User: The target is a bacterial DUF2489 domain-containing protein.

Target sequence: MSDDAIKLATKLLESDEDYLDNVIGLWRIGNNKYEQCWDTEFHVFGVIESDTDHLPLKHVRANCSPEFLAKVDKELAETIEFYRAEVISACNTILNQLKNV

Starting nanobody, numbered sequentially along the chain: EVQLVESGGGLVQPGRSLTLSCAASGFTVSYYAMTWYRQAPGKQRELVAFIQRPKINYADSVKGRFTISRDNAKNSIYLQMNSLRPEDTALYYCAAVPILALGRKDAEEYWGQGTQVTVSS

The two are predicted to dock like this:
Amino acid sequence: MSDDAIKLATKLLESDEDYLDNVIGLWRIGNNKYEQCWDTEFHVFGVIESDTDHLPLKHVRANCSPEFLAKVDKELAETIEFYRAEVISACNTILNQLKNV
Amino acid sequence: EVQLVESGGGLVQPGRSLTLSCAASGFTVSYYAMTWYRQAPGKQRELVAFIQRPKINYADSVKGRFTISRDNAKNSIYLQMNSLRPEDTALYYCAAVPILALGRKDAEEYWGQGTQVTVSS
Repeated sequence: MSDDAIKLATKLLESDEDYLDNVIGLWRIGNNKYEQCWDTEFHVFGVIESDTDHLPLKHVRANCSPEFLAKVDKELAETIEFYRAEVISACNTILNQLKNV
Repeated sequence: EVQLVESGGGLVQPGRSLTLSCAASGFTVSYYAMTWYRQAPGKQRELVAFIQRPKINYADSVKGRFTISRDNAKNSIYLQMNSLRPEDTALYYCAAVPILALGRKDAEEYWGQGTQVTVSS
């Protein structure tokens, strides 16, 4: 649990690769830790999950047409930029908490 | 000062169309989750349509008939209502919540005054 959160938060800080999968992972961790992620350090991941539940995760993308992927990747890029500052802040908060236990 | 102003309501026959508008001032609509609600006399207020960013959701009762959209240049959202039915008769409200505050217990919501839609023969 703690190792998974460190791994996912680090990935989000390092690159946009597998962005949704990493966000969804932190969303699930927050829900497991608190029964729900709202009003916690995991809050922003719940907002992104709600905003993006129509977008394909990595394992679904192989079954999507190139035309569909072009559309959803444009939308994903806009989503990443919209939430970038809040995701960075949340990831840093999570990492600092786990280091200061 | 934050304002939401709804317009476009009226009396229409069943099967016809209306377009509702919600003009926002004091904030930028693209940073807010925007919702159309409606309330008929004696009933609870219900969600009709929701736009968070590109994500759009509809109540099952209006899916396929109503379309929510956003015009960032006019700082407005719209509700295109097609194939209207008598049960769509209600006062329609526009509401806004900052996207980053969604799900927070202390999230501040802004509301308009509403515009009446009446669908009757």

All structures and outcomes here are computed predictions, not measurements. Relative to the starting design, is Tyr31Ile predicted to be a tighter or a looser binder?

Advisor: Neither; predicted affinity is about the same. In the binder's CDR1 loop, Tyr31 rests against target Phe82, and isoleucine does so too. This suggests that the contact does not need an aromatic ring. The starting design remains the baseline.

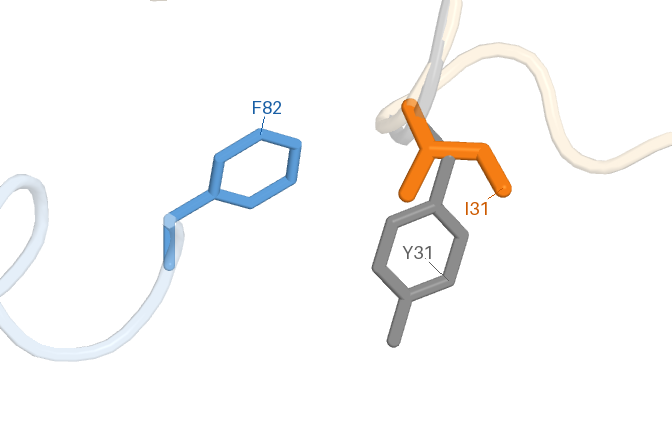
Tyr31Ile beside target Phe82, with the old side chain in gray, the new one in orange and the target in blue. Throughout, dashed lines are the polar contacts of just the one model drawn; the text counts only contacts that most of the models share.

User: Going by the predictions, would Pro54Phe be worth keeping?

Advisor: Yes, predicted binding improves. Pro54 in CDR2 touches only target Glu75, whereas phenylalanine reaches both Glu75 and Glu78 on that helix. Glutamate has a short hydrocarbon stem beneath its charge, and a broad ring may benefit from covering two of them. Nearby, binder Arg53 gains a backbone hydrogen bond to target Asp51, while binder Lys55 trades its hydrogen bond to the backbone of target Ser50 for packing against target Asp53. This mutant becomes the baseline.

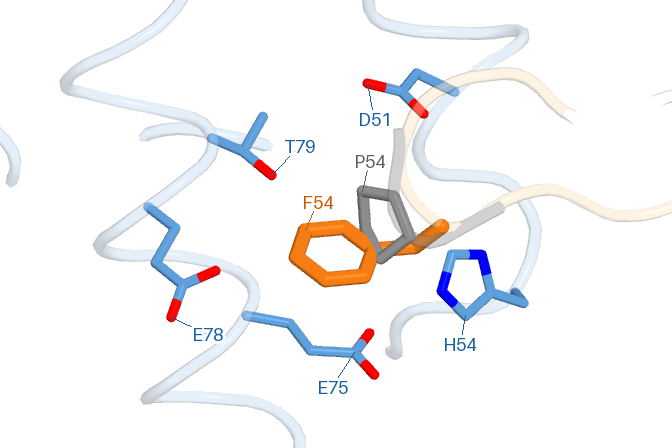
Pro54Phe with target Asp51, His54, Glu75, Glu78 and Thr79.

User: What is Leu100Tyr expected to do to binding?

Advisor: It weakens predicted binding greatly. Leu100 in CDR3 lies against target Tyr83 and Glu86, and its backbone hydrogen-bonds to target His43. The mutant cannot be placed reliably on the target, so its contacts are unknown. A longer, more rigid side chain may fit poorly here, but that is an inference. Leucine stays.

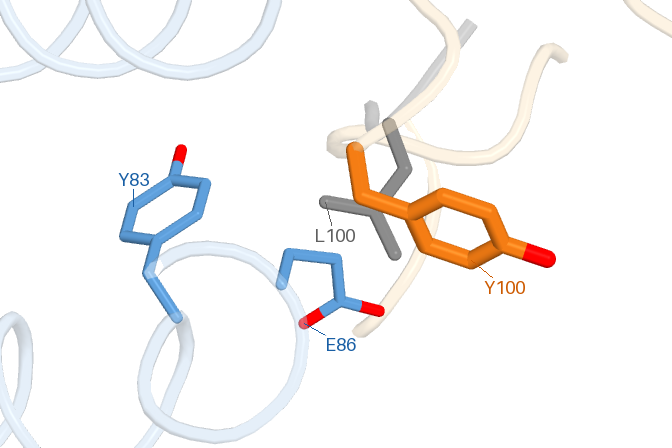
Leu100Tyr with target Tyr83 and Glu86.

User: Against the baseline, is Ile99Asn/Arg104Pro modelled as tighter or looser?

Advisor: Far looser in the prediction. In CDR3, Ile99 sits against target Phe82 and Tyr83, while binder Arg104 touches target His43 and Asp39 and forms a salt bridge with the latter. No dependable bound arrangement emerges for the mutant. Asparagine would put a polar group against aromatic rings, and proline removes a charge and constrains the loop, so either could be responsible. Neither is kept.

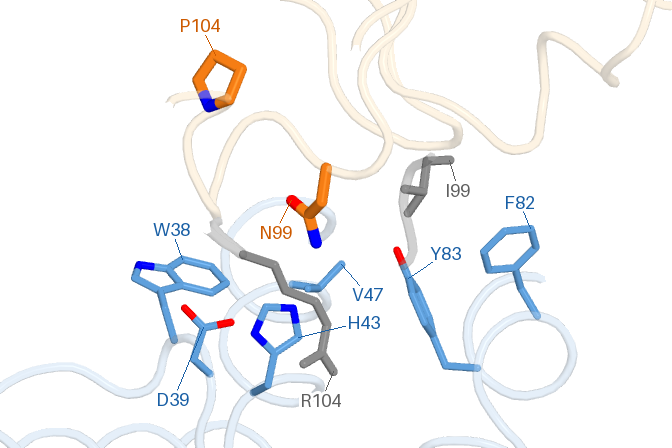
Ile99Asn/Arg104Pro laid onto the baseline's pose, with target Asp39, His43, Phe82 and Tyr83.

User: If Leu100Ile were adopted, would predicted binding benefit?

Advisor: Not especially; computed binding barely changes. Isoleucine keeps the backbone hydrogen bond to target His43 and the contact with target Tyr83, but no longer packs against Glu86. Several CDR2 hydrogen bonds also rearrange, with binder Gln52 switching from target Val47 and Ser50 to Asp51. A second aliphatic residue of the same size seems to be tolerated, and the baseline keeps Leu100.

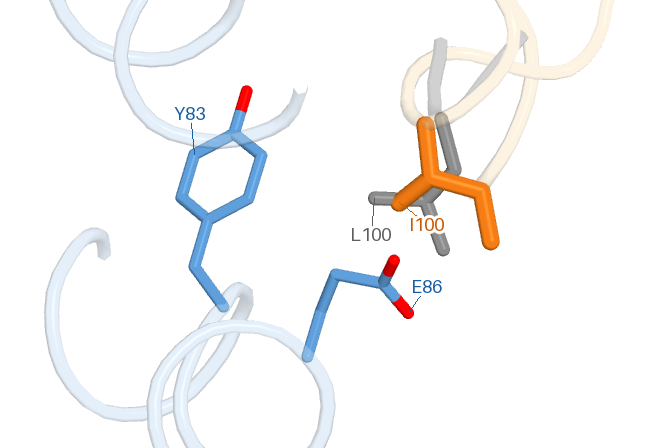
Leu100Ile with target Tyr83 and Glu86.

User: What does Ala33Val/Gln52Met do to modelled binding?

Advisor: It strengthens predicted binding. Gln52 in CDR2 hydrogen-bonds to target Ser50 and the backbone of Val47, and leans on target Asp51. Methionine keeps only the Asp51 contact. Binder Lys55 regains its bond to the target Ser50 backbone but stops packing against Asp53, and binder Arg53 loses its backbone bond to target Asp51.

Position 33 in CDR1 makes no consistent target contact as either alanine or valine. The contacts do not explain the gain, and neither change can be credited alone. Both enter the baseline.

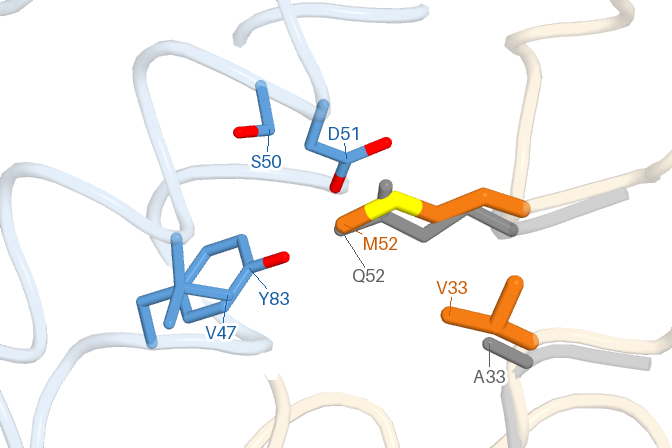
Ala33Val/Gln52Met with target Val47, Ser50, Asp51 and Tyr83.

User: Is the Phe54Val mutant expected to bind more tightly or more loosely than that baseline?

Advisor: More loosely, by prediction. Valine still touches target Glu75 but loses Glu78, much like the original proline. Binder Lys55 again swaps its bond to the target Ser50 backbone for packing against Asp53. Being hydrophobic is apparently not enough at position 54, where the ring's reach seems to matter. Phe54 stays.

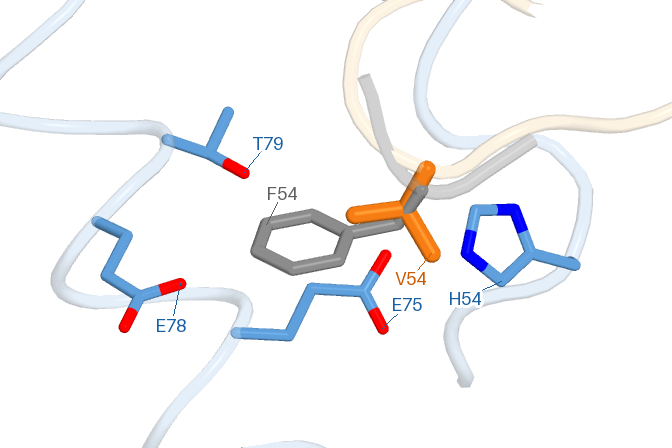
Phe54Val with target His54, Glu75, Glu78 and Thr79.

User: Would Met52Arg/Phe54Val be worth adopting for predicted binding?

Advisor: No, computed binding declines. Binder Arg52 adds a salt bridge to target Asp51, packs against Ser50, and hydrogen-bonds to Ser50 and the Val47 backbone. However, binder Val54 again misses target Glu78, and binder Arg53 stops packing against Asp51. Phe54Val is already unfavorable alone, and the extra polar contacts do not rescue it. The baseline is unchanged.

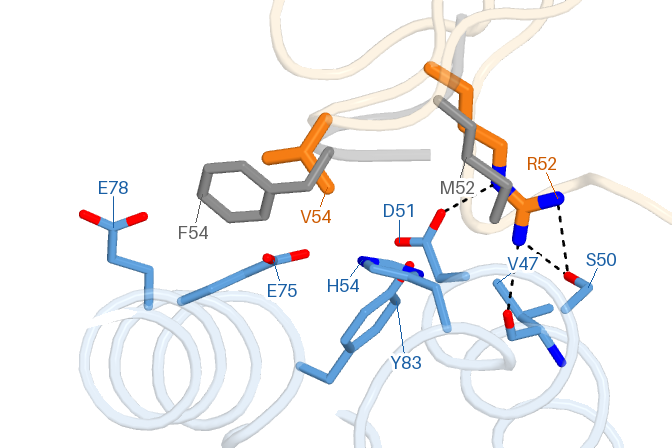
Met52Arg/Phe54Val with target Val47, Ser50, Asp51, Glu75 and Glu78.

User: What is the predicted effect of Tyr31Phe/Ala101Glu?

Advisor: Nothing notable; modelled binding holds steady. Binder Phe31 meets target Phe82 as tyrosine does, so the hydroxyl looks dispensable. Position 101 in CDR3 only grazes target His43 as either alanine or glutamate, and the added charge finds no firm partner. Neither change is carried forward.

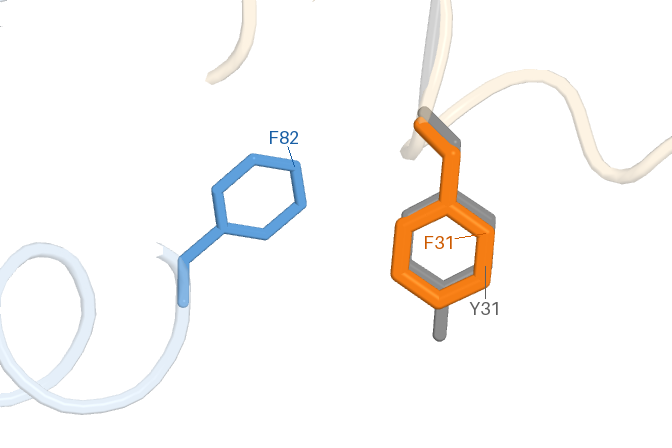
Tyr31Phe beside target Phe82.

User: Relative to the baseline, does Ser30Tyr/Gly103Tyr come out tighter or looser in the predictions?

Advisor: Tighter, as predicted affinity rises. Ser30 in CDR1 hardly reaches target Phe82, while tyrosine settles against it. Gly103 in CDR3 only skims target Trp38, Asp39 and His43, while tyrosine packs against Trp38, a loop residue. Binder Lys105 also gains packing against target Asp39. Each new ring meets an aromatic partner and plausibly buries more surface, though this mutant cannot separate their contributions. Both join the baseline.

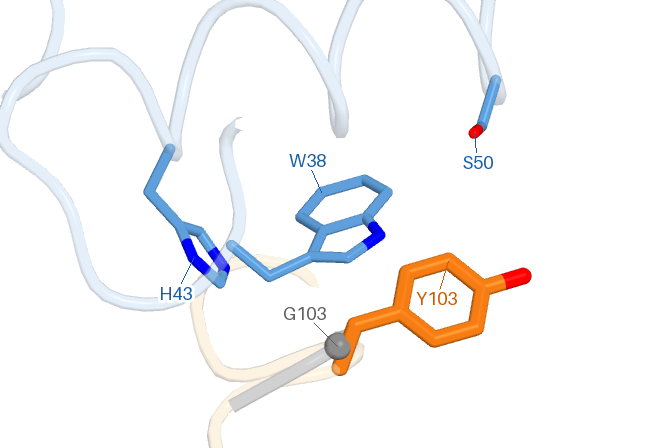
Gly103Tyr with target Trp38, His43 and Ser50.

User: Would the predictions support keeping Met52Trp/Phe54Asn?

Advisor: No, predicted binding declines. Binder Trp52 spreads over target Val47, Ser50 and Asp51, where methionine touches only Asp51. Binder Asn54 keeps target Glu75 but loses Glu78. Elsewhere, binder Arg104 gains a hydrogen bond to target His43, and binder Arg53 loses its packing against Asp51. The decline fits a need for the ring at 54, although tryptophan's bulk could also contribute. Both changes are dropped.

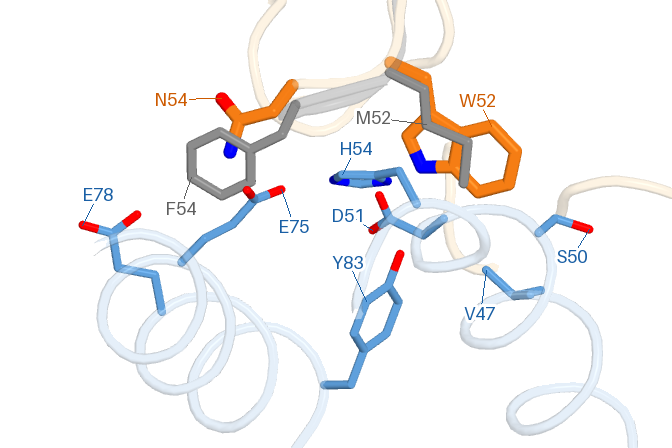
Met52Trp/Phe54Asn with target Val47, Ser50, Asp51, Glu75 and Glu78.

User: What does Phe54Asn/Lys105Gln do to computed binding?

Advisor: It weakens it in the model. Binder Asn54 only brushes target Glu75, in place of phenylalanine's packing against both glutamates. In CDR3, Gln105 preserves the backbone hydrogen bond to target Asp39 but gives up lysine's packing there, along with a positive charge near that acidic residue. Either loss could matter, and the baseline stands.

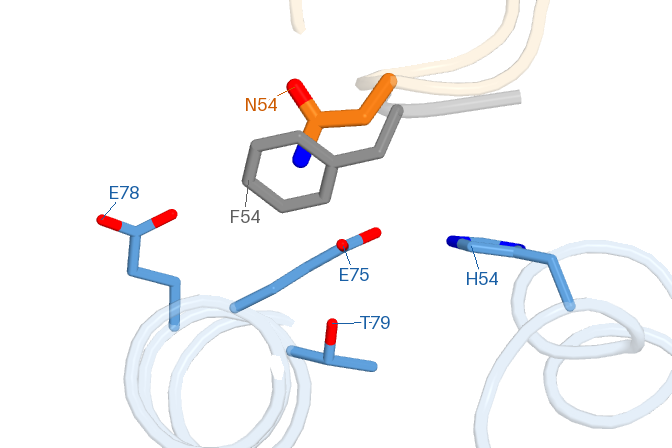
Phe54Asn with target His54, Glu75, Glu78 and Thr79.

User: Is Leu100Tyr/Lys105His predicted to be a tighter or a looser binder?

Advisor: Looser, according to the prediction. Here binder Tyr100 can be placed, lying against target Phe82, Tyr83 and Glu86 and hydrogen-bonding to the Phe82 backbone. Binder His105 keeps lysine's contacts with target Asp39 and adds a hydrogen bond, and binder Tyr103 picks up target Ser50. The loss is binder Arg53's packing against target Asp51.

These mostly richer contacts do not account for the decline, although it agrees with the result for Leu100Tyr alone. Neither change is kept.

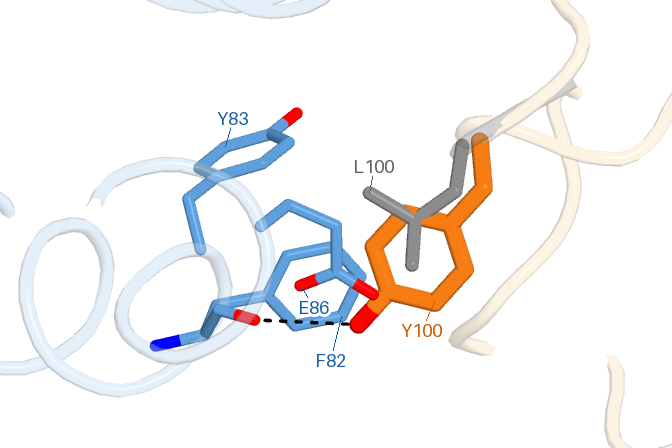
Leu100Tyr with target Phe82, Tyr83 and Glu86.

User: If Arg53Tyr/Tyr103Met were adopted, would it be expected to help binding?

Advisor: No, modelled binding declines. Arg53 in CDR2 forms a salt bridge with target Asp51, hydrogen-bonds to Thr79, and packs against both and Phe82. Tyrosine touches target Glu78 and Phe82 but makes neither polar link, and neighboring CDR2 contacts shift. Binder Met103 still meets target Trp38. Losing arginine's charge and hydrogen bonding is a plausible cause, but the two changes are not separated. The baseline keeps Arg53 and Tyr103.

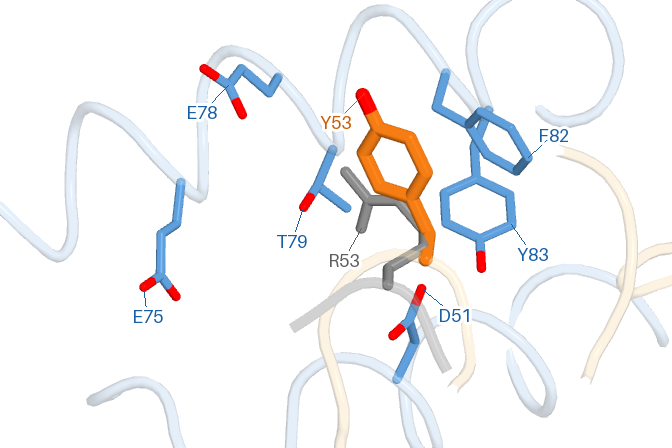
Arg53Tyr with target Asp51, Glu78, Thr79 and Phe82.

User: What is Phe54Leu/Leu100Tyr predicted to do?

Advisor: It weakens predicted binding sharply. Binder Leu54 leaves target Glu75 and Glu78 for Asp51 and His54, with its backbone hydrogen-bonding to Asp51. Binder Lys55 loses its bond to the target Ser50 backbone. Binder Tyr100 again adds packing and a hydrogen bond at target Phe82. Replacing Phe54 and introducing Tyr100 are each unfavorable in other mutants, so both may contribute. The baseline stays as it is.

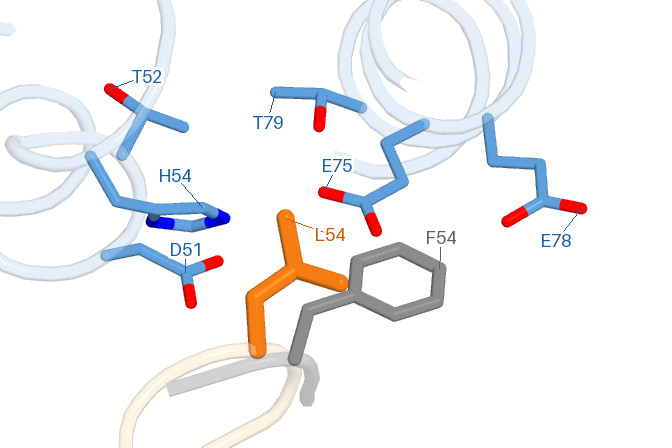
Phe54Leu with target Asp51, His54, Glu75 and Glu78.

User: Compared with the baseline, is Tyr30Ser/Tyr31Gly modelled as tighter or looser?

Advisor: Neither; expected affinity roughly matches the baseline. Both CDR1 tyrosines rest on target Phe82, which serine and glycine scarcely reach. Binder Leu100 gains contact with Phe82, perhaps compensating. The two rings therefore look dispensable, which hints that Tyr103 matters more than Tyr30 in their joint gain, without proving it. The baseline retains both CDR1 tyrosines.

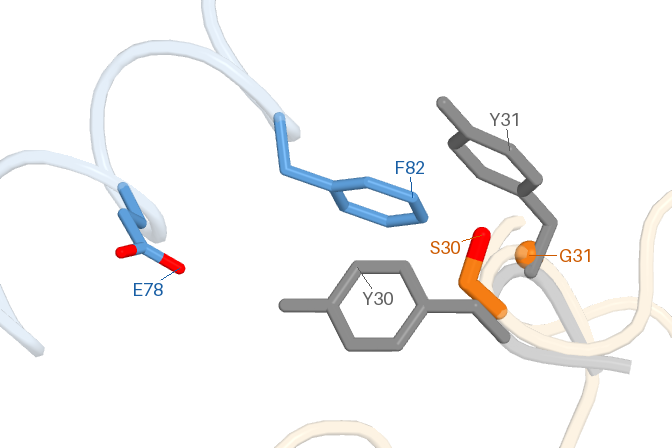
Tyr30Ser/Tyr31Gly with target Glu78 and Phe82.

User: Which design comes out best overall?

Advisor: The one carrying Ser30Tyr/Ala33Val/Gln52Met/Pro54Phe/Gly103Tyr. It is predicted to bind far better than the starting nanobody, with moderate confidence in the modelled interface.

Its sequence: EVQLVESGGGLVQPGRSLTLSCAASGFTVYYYVMTWYRQAPGKQRELVAFIMRFKINYADSVKGRFTISRDNAKNSIYLQMNSLRPEDTALYYCAAVPILALYRKDAEEYWGQGTQVTVSS

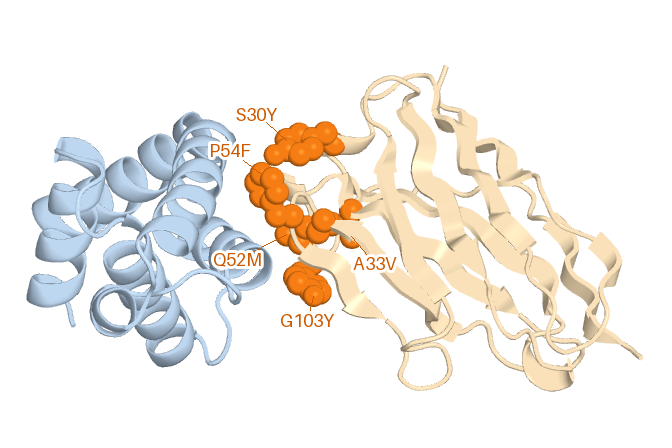
The whole final complex, with the target in pale blue, the binder in pale orange and side chains that differ from the start as orange spheres.

User: What does this target want from a binder?

Advisor: In CDR2, the predictions most clearly favor phenylalanine at 54, spanning target Glu75 and Glu78. Beside it, they support positive side chains facing the target's aspartates: Arg53 pairs with Asp51, and Lys55, never varied, with Asp53. Methionine at binder position 52 is favored together with valine at 33.

In CDR3, they favor an aliphatic residue at 100, leucine or isoleucine, against target Tyr83. Evidence from paired changes also supports hydrophobic Ile99 against target Phe82 and Tyr83, tyrosine at 103 against target Trp38, and Lys105 near target Asp39. Binder positions 30, 31 and 101 appear permissive.

The predictions argue against smaller side chains at binder position 54, tyrosine at 100 and the Ile99Asn/Arg104Pro pair, and less directly against replacing Arg53. Extra contacts alone are a poor guide, since several mutants add hydrogen bonds yet are predicted to bind more weakly.